# Reshaping an antibody interface with a Marinimicrobia thioredoxin domain

The target is a thioredoxin domain-containing protein from a Marinimicrobia bacterium.

Target sequence: MLQRKNESYTLRFVHRLWIFGFFFCFNCGGFELRLITVDELLREVRSYRGEKAVLVNIWATWCKPCVDEFPMIVNLENTEKDLKVIFVSADFIDNKKEVKKFLIQQNLKEDLFIKNQKDQKFIDGLHKDWTGALPFTILFGKTTGKVVDYWEGKRSKKEFLAAIRKTIK

Starting antibody Fv, numbered sequentially along each chain: VH: QVQLVQSGAEVKKPGSSVKVSCKASGGGFGYHDNSWVRQAPGQGLEWMGSIDVYEGETNYAQKFQGRVTITADESTSTAYMELSSLRSEDTAVYYCARHQFFTPLHWGQGTLVTVSS VL: DIQMTQSPSSVSASVGDRVTITCRASQGIGKKLNWYQQKPGKAPKLLIYAAKGEISGVPSRFSGSGSGTDFTLTISSLQPEDFATYYCQQYKNPPTFGQGTKVEIK

In silico complex, binder last:
Amino acid sequence: MLQRKNESYTLRFVHRLWIFGFFFCFNCGGFELRLITVDELLREVRSYRGEKAVLVNIWATWCKPCVDEFPMIVNLENTEKDLKVIFVSADFIDNKKEVKKFLIQQNLKEDLFIKNQKDQKFIDGLHKDWTGALPFTILFGKTTGKVVDYWEGKRSKKEFLAAIRKTIK
Amino acid sequence: QVQLVQSGAEVKKPGSSVKVSCKASGGGFGYHDNSWVRQAPGQGLEWMGSIDVYEGETNYAQKFQGRVTITADESTSTAYMELSSLRSEDTAVYYCARHQFFTPLHWGQGTLVTVSS
Amino acid sequence: DIQMTQSPSSVSASVGDRVTITCRASQGIGKKLNWYQQKPGKAPKLLIYAAKGEISGVPSRFSGSGSGTDFTLTISSLQPEDFATYYCQQYKNPPTFGQGTKVEIK
Repeated sequence: MLQRKNESYTLRFVHRLWIFGFFFCFNCGGFELRLITVDELLREVRSYRGEKAVLVNIWATWCKPCVDEFPMIVNLENTEKDLKVIFVSADFIDNKKEVKKFLIQQNLKEDLFIKNQKDQKFIDGLHKDWTGALPFTILFGKTTGKVVDYWEGKRSKKEFLAAIRKTIK
Repeated sequence: QVQLVQSGAEVKKPGSSVKVSCKASGGGFGYHDNSWVRQAPGQGLEWMGSIDVYEGETNYAQKFQGRVTITADESTSTAYMELSSLRSEDTAVYYCARHQFFTPLHWGQGTLVTVSS
Repeated sequence: DIQMTQSPSSVSASVGDRVTITCRASQGIGKKLNWYQQKPGKAPKLLIYAAKGEISGVPSRFSGSGSGTDFTLTISSLQPEDFATYYCQQYKNPPTFGQGTKVEIK
């Protein structure tokens, strides 16, 4: 409870901070999935223009190829300094807890998104050539902020890196 | 975790109508299309129609045009399929399905409708 | 409407056999094809989406291939629990099912 009566912060107080900090860190699993529309997603993407290329990956917990390639994509953001990765879950909203658990297992700490929009509007707003098949990956150029590449289906690390090279340069 | 629960079995007389309900659990009901498929005894699957729950737009198989009405109620997260002018050939199990990106990922348990005199 | 023709209409096979089921569309549908398994008295279960997309929890012995007009579902090593009827469905518009393929275990 944070409403403790302005108790003094002293060294004996460290016990409380550790207990509270420990509990608060376990409650860090309270990362909220941010509900997102396609327009909000594209605004997120545009905020990186001039600084990073952006890889958007649309996935779902029921989609085995999505789940299989996920750890590799997470690692790309860690190793490719001019790349931002944004994952958006297409799961039903009532599956938020399972989505959140998976993202936490991947050591994702921020920018946790789940689609909150009619499927057809989200698909059409993201790219006209997307059939809605998952996974869907779309890359935005570092300098232009415009689409450079996109594909449906699972790909290898080598294929991802080849596409990323086009976006960073 | 998404569950689709359909109304119970019905016995109907020829010439009457039946309305089958399909209740979805959870949120985002209007974000996903609902469709209906039937299966007569010993027969294959037959697509009947769908509704874009958000826009209210319906799409019906030609065979059922004029006899089928698919509706949805967002406030109760329930879709309905009504089939009128029933015949003995309409005896079937009726399934609802809920789509995610054109993928009918979840299906109701089915509703047996028996049309007999 | 797009007609879907499945082959064979039935197959009798032993445990461990490779089973192949084909679907042919009367016109091009790209990859807009799903495969379903249906056991007696149960609702259809989605096995494969978008011609070859795998579903979490579906055994890896099930695979899909093809595009355009010709599609295949393969069960690489038939198991006793795979006794069922299998359907393809195109969803380009309006959706239509194949007539089904009944797989029987010898």

All structures and binding effects described here are inferred by computation, not observed in experiments.

## Heavy CDR3 and CDR1 near target F92

The first mutant is heavy H99V+Q100S, in CDR3. H99 only grazes target F92 and D119, while Q100 lies against target W62, A90, D91 and F92, hydrogen bonding to W62 and the A90 backbone. The pair is predicted to weaken binding greatly, so the starting design remains the current lead. V99 makes no lasting contact, and S100 still touches F92 but bonds to D119 instead. Losing the original hydrogen bonds may be costly, although the two swaps cannot be separated here.

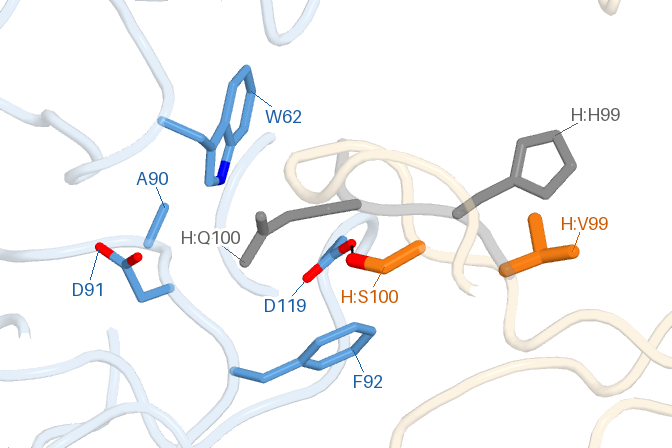
Heavy H99V+Q100S near target W62, A90, D91, F92 and D119, with old side chains in gray, new ones in orange and target residues in blue. Each close-up shows one of several predicted models, with close polar atoms joined by dashes; the text follows the consensus of the predictions, so the two can differ.

Heavy G28N adds a side chain to a CDR1 position with no consistent target contact. Predicted binding is essentially unchanged. N28 reaches target I93, but a polar amide probably gains little from a hydrocarbon neighbor. The swap is not kept.

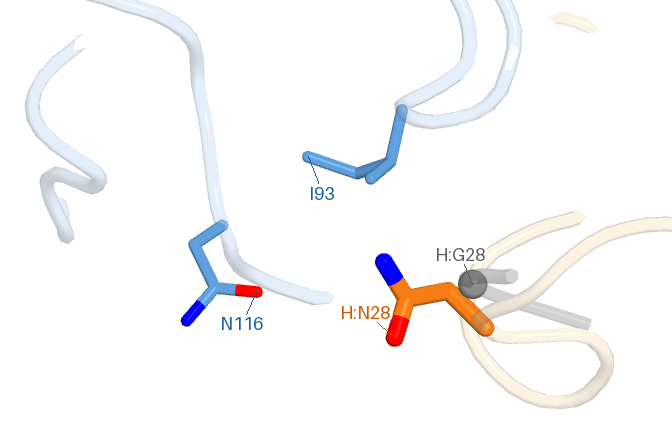
Heavy G28N with target I93 and N116.

Heavy Q100E+F101M alters the glutamine together with the next CDR3 residue. F101 occupies a largely hydrophobic pocket formed by target A90, K115, D119, I123, W130, G132 and L134, and its backbone bonds to D119. The predicted effect is neutral, and the lead stands. M101 preserves all of this except the K115 contact. E100 bonds to target W62 and the F92 backbone, which may offset having its negative charge close to target D91.

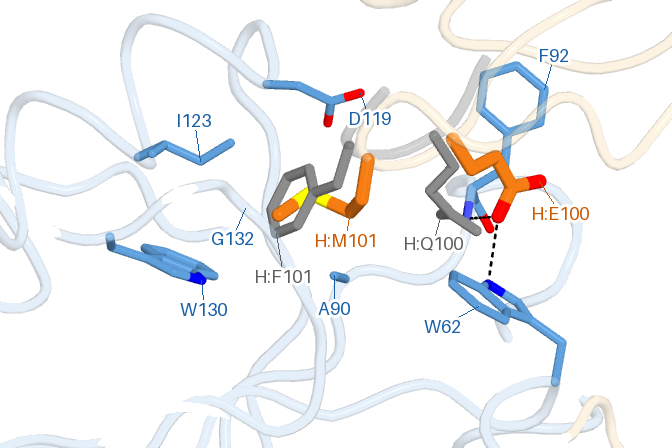
Heavy Q100E+F101M among target W62, A90, F92, D119, I123, W130 and G132.

Heavy F101M+T103N pairs the same pocket swap with a change to a CDR3 threonine that rests on target W62. The modelled interface improves, and this mutant becomes the current lead. M101 again fills the pocket, N103 only brushes W62, and heavy Q100 gains a hydrogen bond to the target D91 backbone. A flexible methionine might let the loop settle more comfortably, but neither swap can be credited alone.

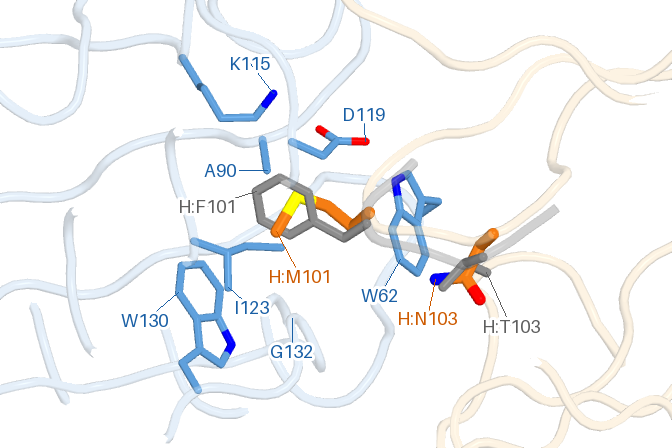
Heavy F101M+T103N with target W62, A90, K115, D119, I123, W130 and G132.

In heavy Y31L+Q100F, the CDR1 tyrosine being replaced touches target N116, Q117 and K118, and the glutamine bonds to target W62 and the A90 and D91 backbone. Predicted binding is sharply reduced, and both swaps are dropped. L31 trades K118 for I93. F100 spreads across target A60, W62, A90, D91, F92 and L134, while heavy M101 loses touch with L134. The ring may crowd its neighbor and leave polar groups unpaired, though L31 could also contribute. More contact does not necessarily mean a better fit.

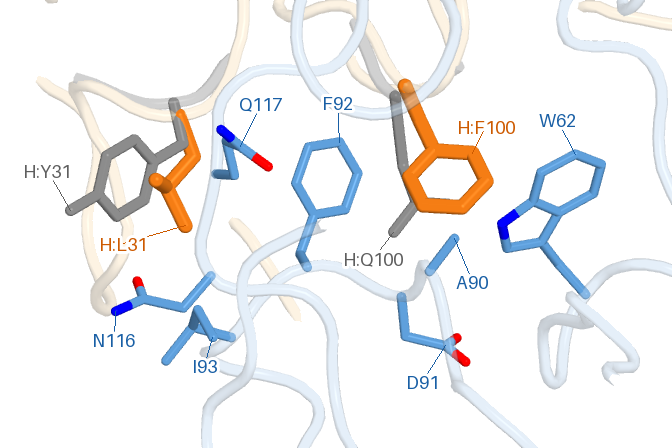
Heavy Y31L+Q100F with target W62, A90, D91, F92, I93, N116 and Q117.

## Light CDR2 beside target K64

Light E54L replaces a CDR2 glutamate that lies against target K64 and shares a backbone-to-backbone hydrogen bond with it. This swap is predicted to strengthen binding and joins the current lead. L54 keeps both interactions. Nearby, light S56 adds bonds to the target W62 and C63 backbone; farther off, heavy M101 reaches W62 and heavy Y31 loses target Q117.

A glutamate beside a lysine looks attractive, but this pair forms no salt bridge in the model. Leucine plausibly suits the lysine's hydrocarbon stem better, with no charge to strip of water.

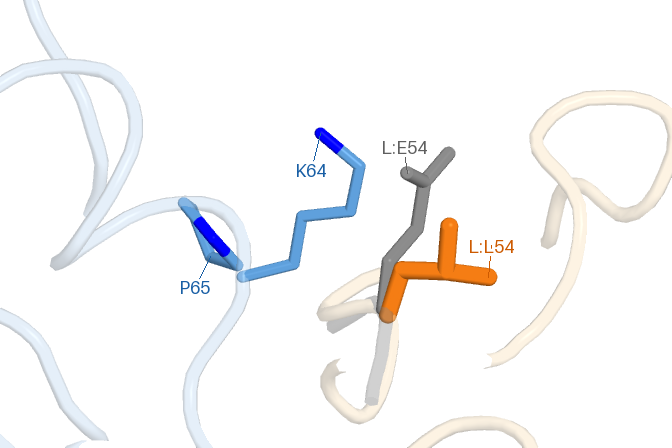
Light E54L beside target K64 and P65.

## Along heavy CDR3

The next mutant is heavy Q100S+P104F. In the current lead, Q100 touches target W62 and F92 and bonds to the A90 and D91 backbone, while P104 has no regular target contact. The predicted effect is positive, and both swaps are carried forward. S100 keeps the A90 bond and the F92 contact, heavy H32 gains a bond to the target I93 backbone, and light S56 loses its bond to target C63.

F104 makes no lasting target contact either, so any contribution is probably indirect, perhaps through loop shape. Serine at heavy 100 misses the A90 bond in the first mutant but makes it here, suggesting that its value depends on its surroundings.

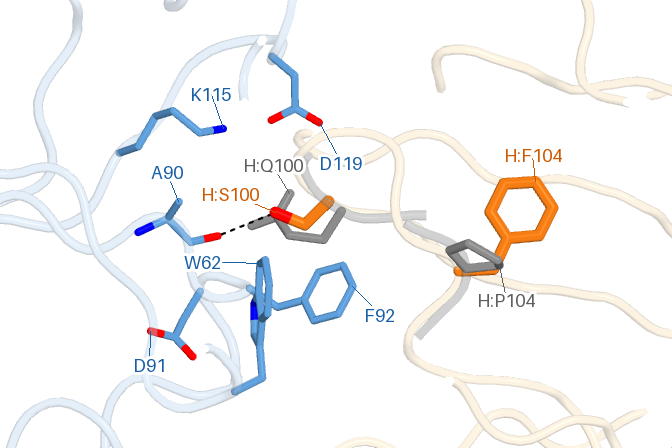
Heavy Q100S+P104F with target W62, A90, D91, F92, K115 and D119.

Heavy F102H changes a ring that leans on target I123. It is predicted to be harmless but offers no advantage, so it is not adopted. H102 hydrogen bonds to target Q120 instead, perhaps an even trade of hydrophobic for polar contact. Heavy S100 also gains a bond to target W62, while heavy H32 loses its bond to target I93.

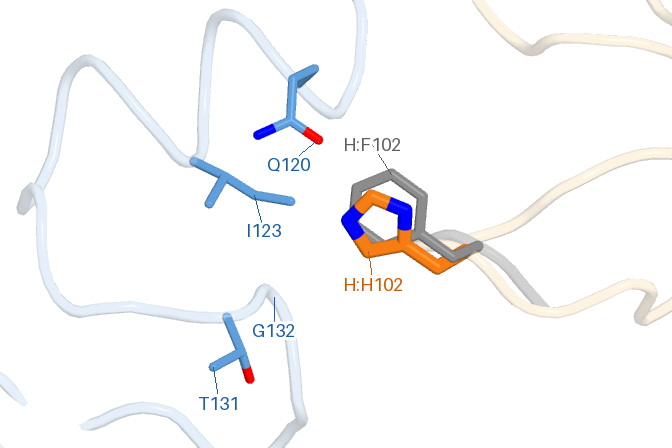
Heavy F102H with target Q120, I123, T131 and G132.

Heavy H99V now appears alone, replacing a histidine that skims target F92 and D119. Predicted binding stays about level, and the lead is retained. Valine makes the same faint contacts, and the bond from heavy H32 to target I93 again disappears. This hints that the first mutant's decline involves Q100S or the combination, although the background has since changed.

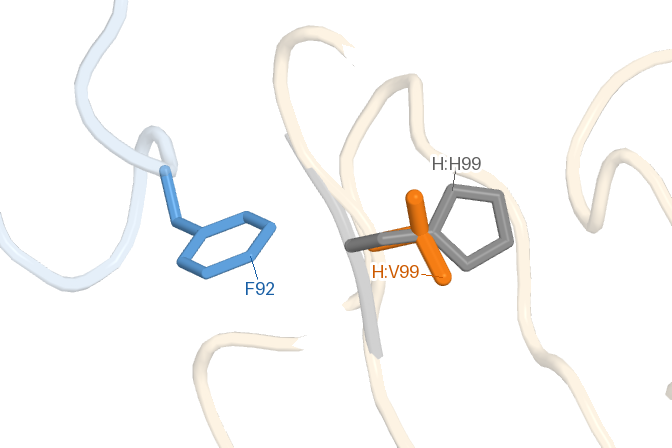
Heavy H99V near target F92.

Heavy H99V+F102H combines these swaps, replacing the histidine near target F92 and D119 and the ring on target I123. The modelled interface neither improves nor deteriorates, and neither swap is kept. V99 remains marginal, H102 only brushes target Q120, I123 and T131, and heavy Y31 and H32 let go of target I93. Those lost contacts appear to be dispensable.

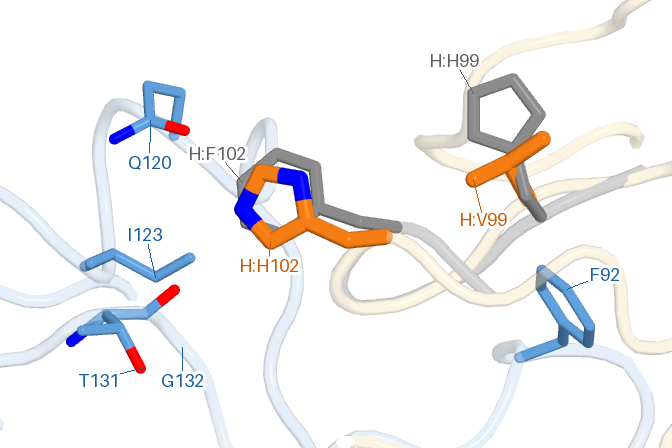
Heavy H99V+F102H with target F92, Q120, I123, T131 and G132.

## Loops across both chains

Heavy G28N+light I55V alters a glycine that now grazes target I93 and a CDR2 isoleucine resting on target W62. The predicted effect is negligible, leaving the lead in place. N28 lies loosely by target D94, and the shorter V55 only skims target W62 and K64. Heavy S100 gains contact and a hydrogen bond with W62, possibly compensating. The salt bridge from heavy E55 to target K121 is lost without an evident penalty.

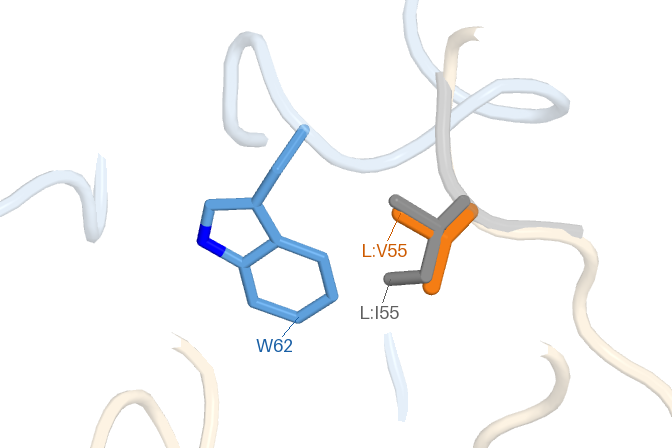
Light I55V beside target W62.

Heavy F102H+light K92S replaces the ring on target I123 along with a light CDR3 lysine that does not engage the target. Predicted binding is about the same, and the lead carries on. H102 again bonds to target Q120, and S92 stays out of contact. Heavy S100 switches its hydrogen bond from target A90 to W62, suggesting that either partner can serve.

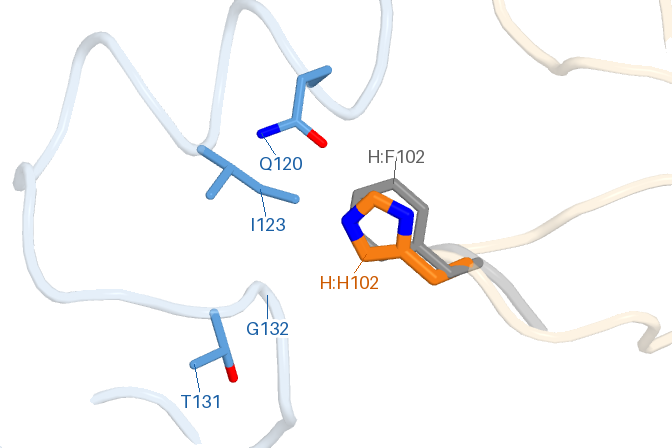
Heavy F102H with target Q120, I123, T131 and G132.

Heavy G28N returns alone, on a lead whose glycine sits just within reach of target I93. Once more it is predicted to be neutral and is left out. N28 makes only glancing contact with target I93 and D94, probably too little to matter.

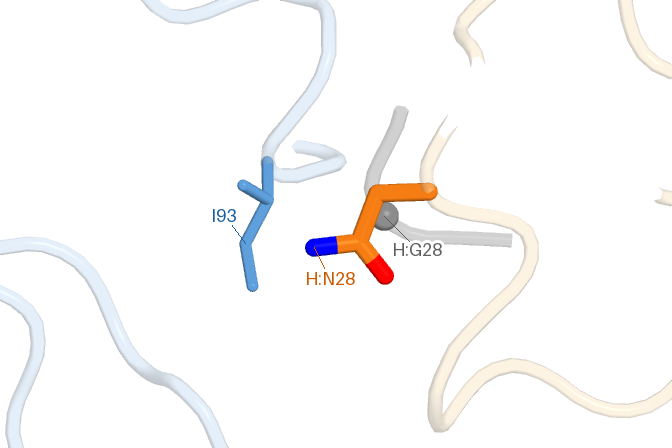
Heavy G28N near target I93.

Heavy D33E lengthens a CDR1 acid that makes faint contact with target K118. Predicted binding is effectively unchanged, so aspartate stays. Despite its extra reach, E33 is just as loosely associated and forms no salt bridge.

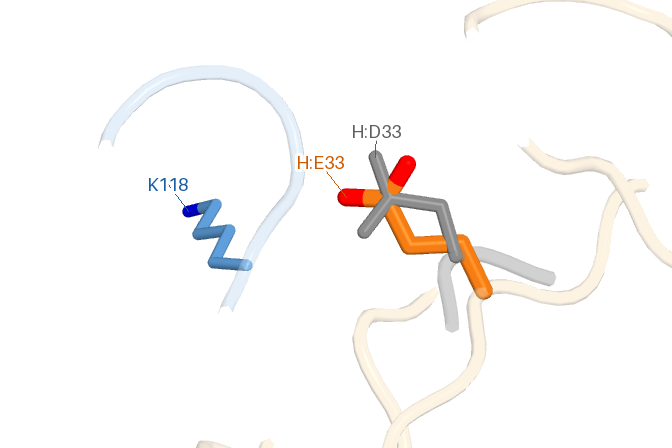
Heavy D33E near target K118.

Heavy Y54E changes a CDR2 tyrosine that touches target K118 in the starting design but has no persistent contact in the current lead. The swap is predicted to make little difference and is not kept. E54 merely grazes K118. That lysine already pairs with heavy D52, which may leave little for another acid to gain.

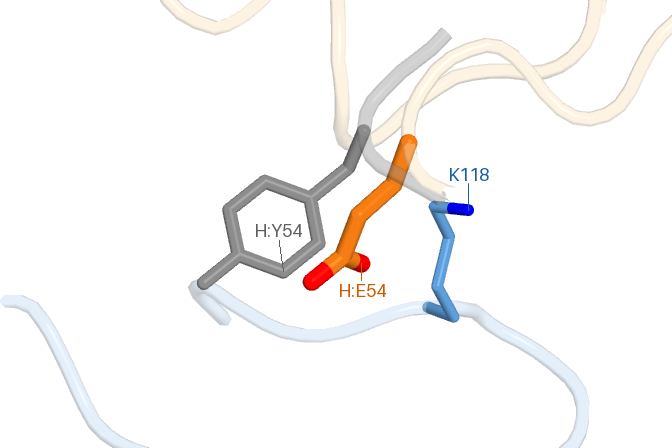
Heavy Y54E near target K118.

## Around target W62 and F92

Heavy S100N+light L54W enlarges two residues. The serine bonds to the target A90 backbone and touches F92, while the leucine lies along target K64, their backbones hydrogen bonded. The pair is predicted to be harmful, and the lead is unchanged. N100 keeps the serine's interactions and adds contact and a bond with target W62, and W54 keeps those of leucine. The contacts do not explain the decline; extra bulk at either site could be responsible.

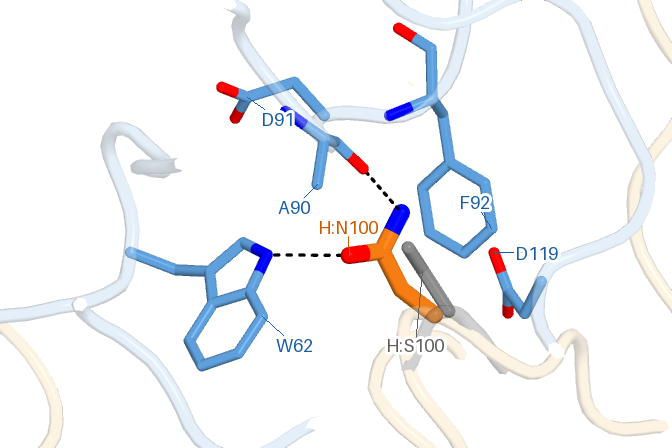
Heavy S100N with target W62, A90, D91, F92 and D119.

Heavy G28N+H99V replaces the glycine that brushes target I93 and the histidine that brushes target F92 and D119. Predicted binding shows no appreciable change, and the lead is kept. N28 grazes target D94, V99 mirrors the histidine's faint contacts, and heavy H32 loses its bond to I93. As when tried separately, neither swap seems to engage the target enough to matter.

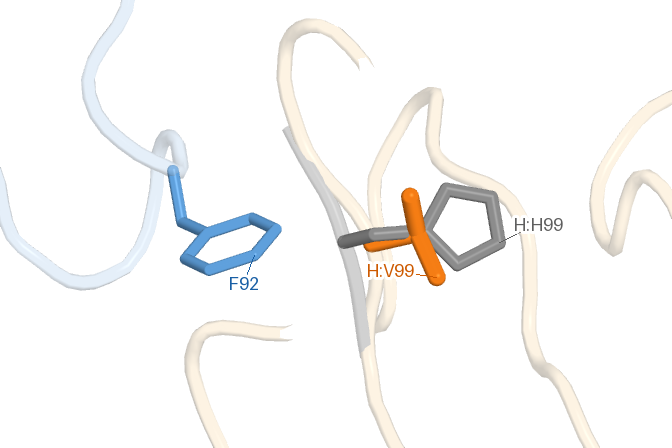
Heavy H99V near target F92.

## The whole interface

The best design carries heavy Q100S+F101M+T103N+P104F and light E54L. Its modelled pose is confident, and its predicted binding is greatly improved over the start.

Final sequence: VH: QVQLVQSGAEVKKPGSSVKVSCKASGGGFGYHDNSWVRQAPGQGLEWMGSIDVYEGETNYAQKFQGRVTITADESTSTAYMELSSLRSEDTAVYYCARHSMFNFLHWGQGTLVTVSS VL: DIQMTQSPSSVSASVGDRVTITCRASQGIGKKLNWYQQKPGKAPKLLIYAAKGLISGVPSRFSGSGSGTDFTLTISSLQPEDFATYYCQQYKNPPTFGQGTKVEIK

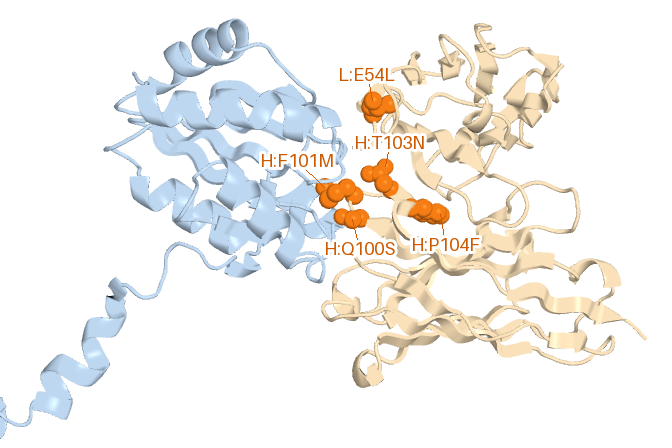
The final complex, with the target in pale blue, the antibody in pale orange and side chains that differ from the start as orange spheres.

The predictions favor a hydrophobic side chain at heavy 101, in the pocket lined by target A90, I123, W130 and L134, with its backbone bonded to target D119. The best design uses methionine, though phenylalanine also fits. At heavy 100 they favor a polar residue that bonds to target W62 or the backbone from A90 to F92: glutamine in the starting loop, or serine alongside heavy N103 and F104. At light 54 they prefer leucine to glutamate beside target K64.

Other modelled contacts persist from start to finish and look worth preserving, although most are untested. Heavy H32, R98, L105 and H106 surround target F92, while heavy L105 and light Y49, I55 and S56 cover target W62. Light Y49 and S56 also bond to the target backbone, and heavy D52 pairs with target K118.

The swaps tried at heavy 28, 33, 54, 99 and 102 bring no predicted gain, even those placing an acid near target K118. The predictions argue against Q100S with H99V in the starting heavy loop, and against the bulkier combinations heavy Y31L+Q100F and heavy S100N+light L54W, even though these add contacts.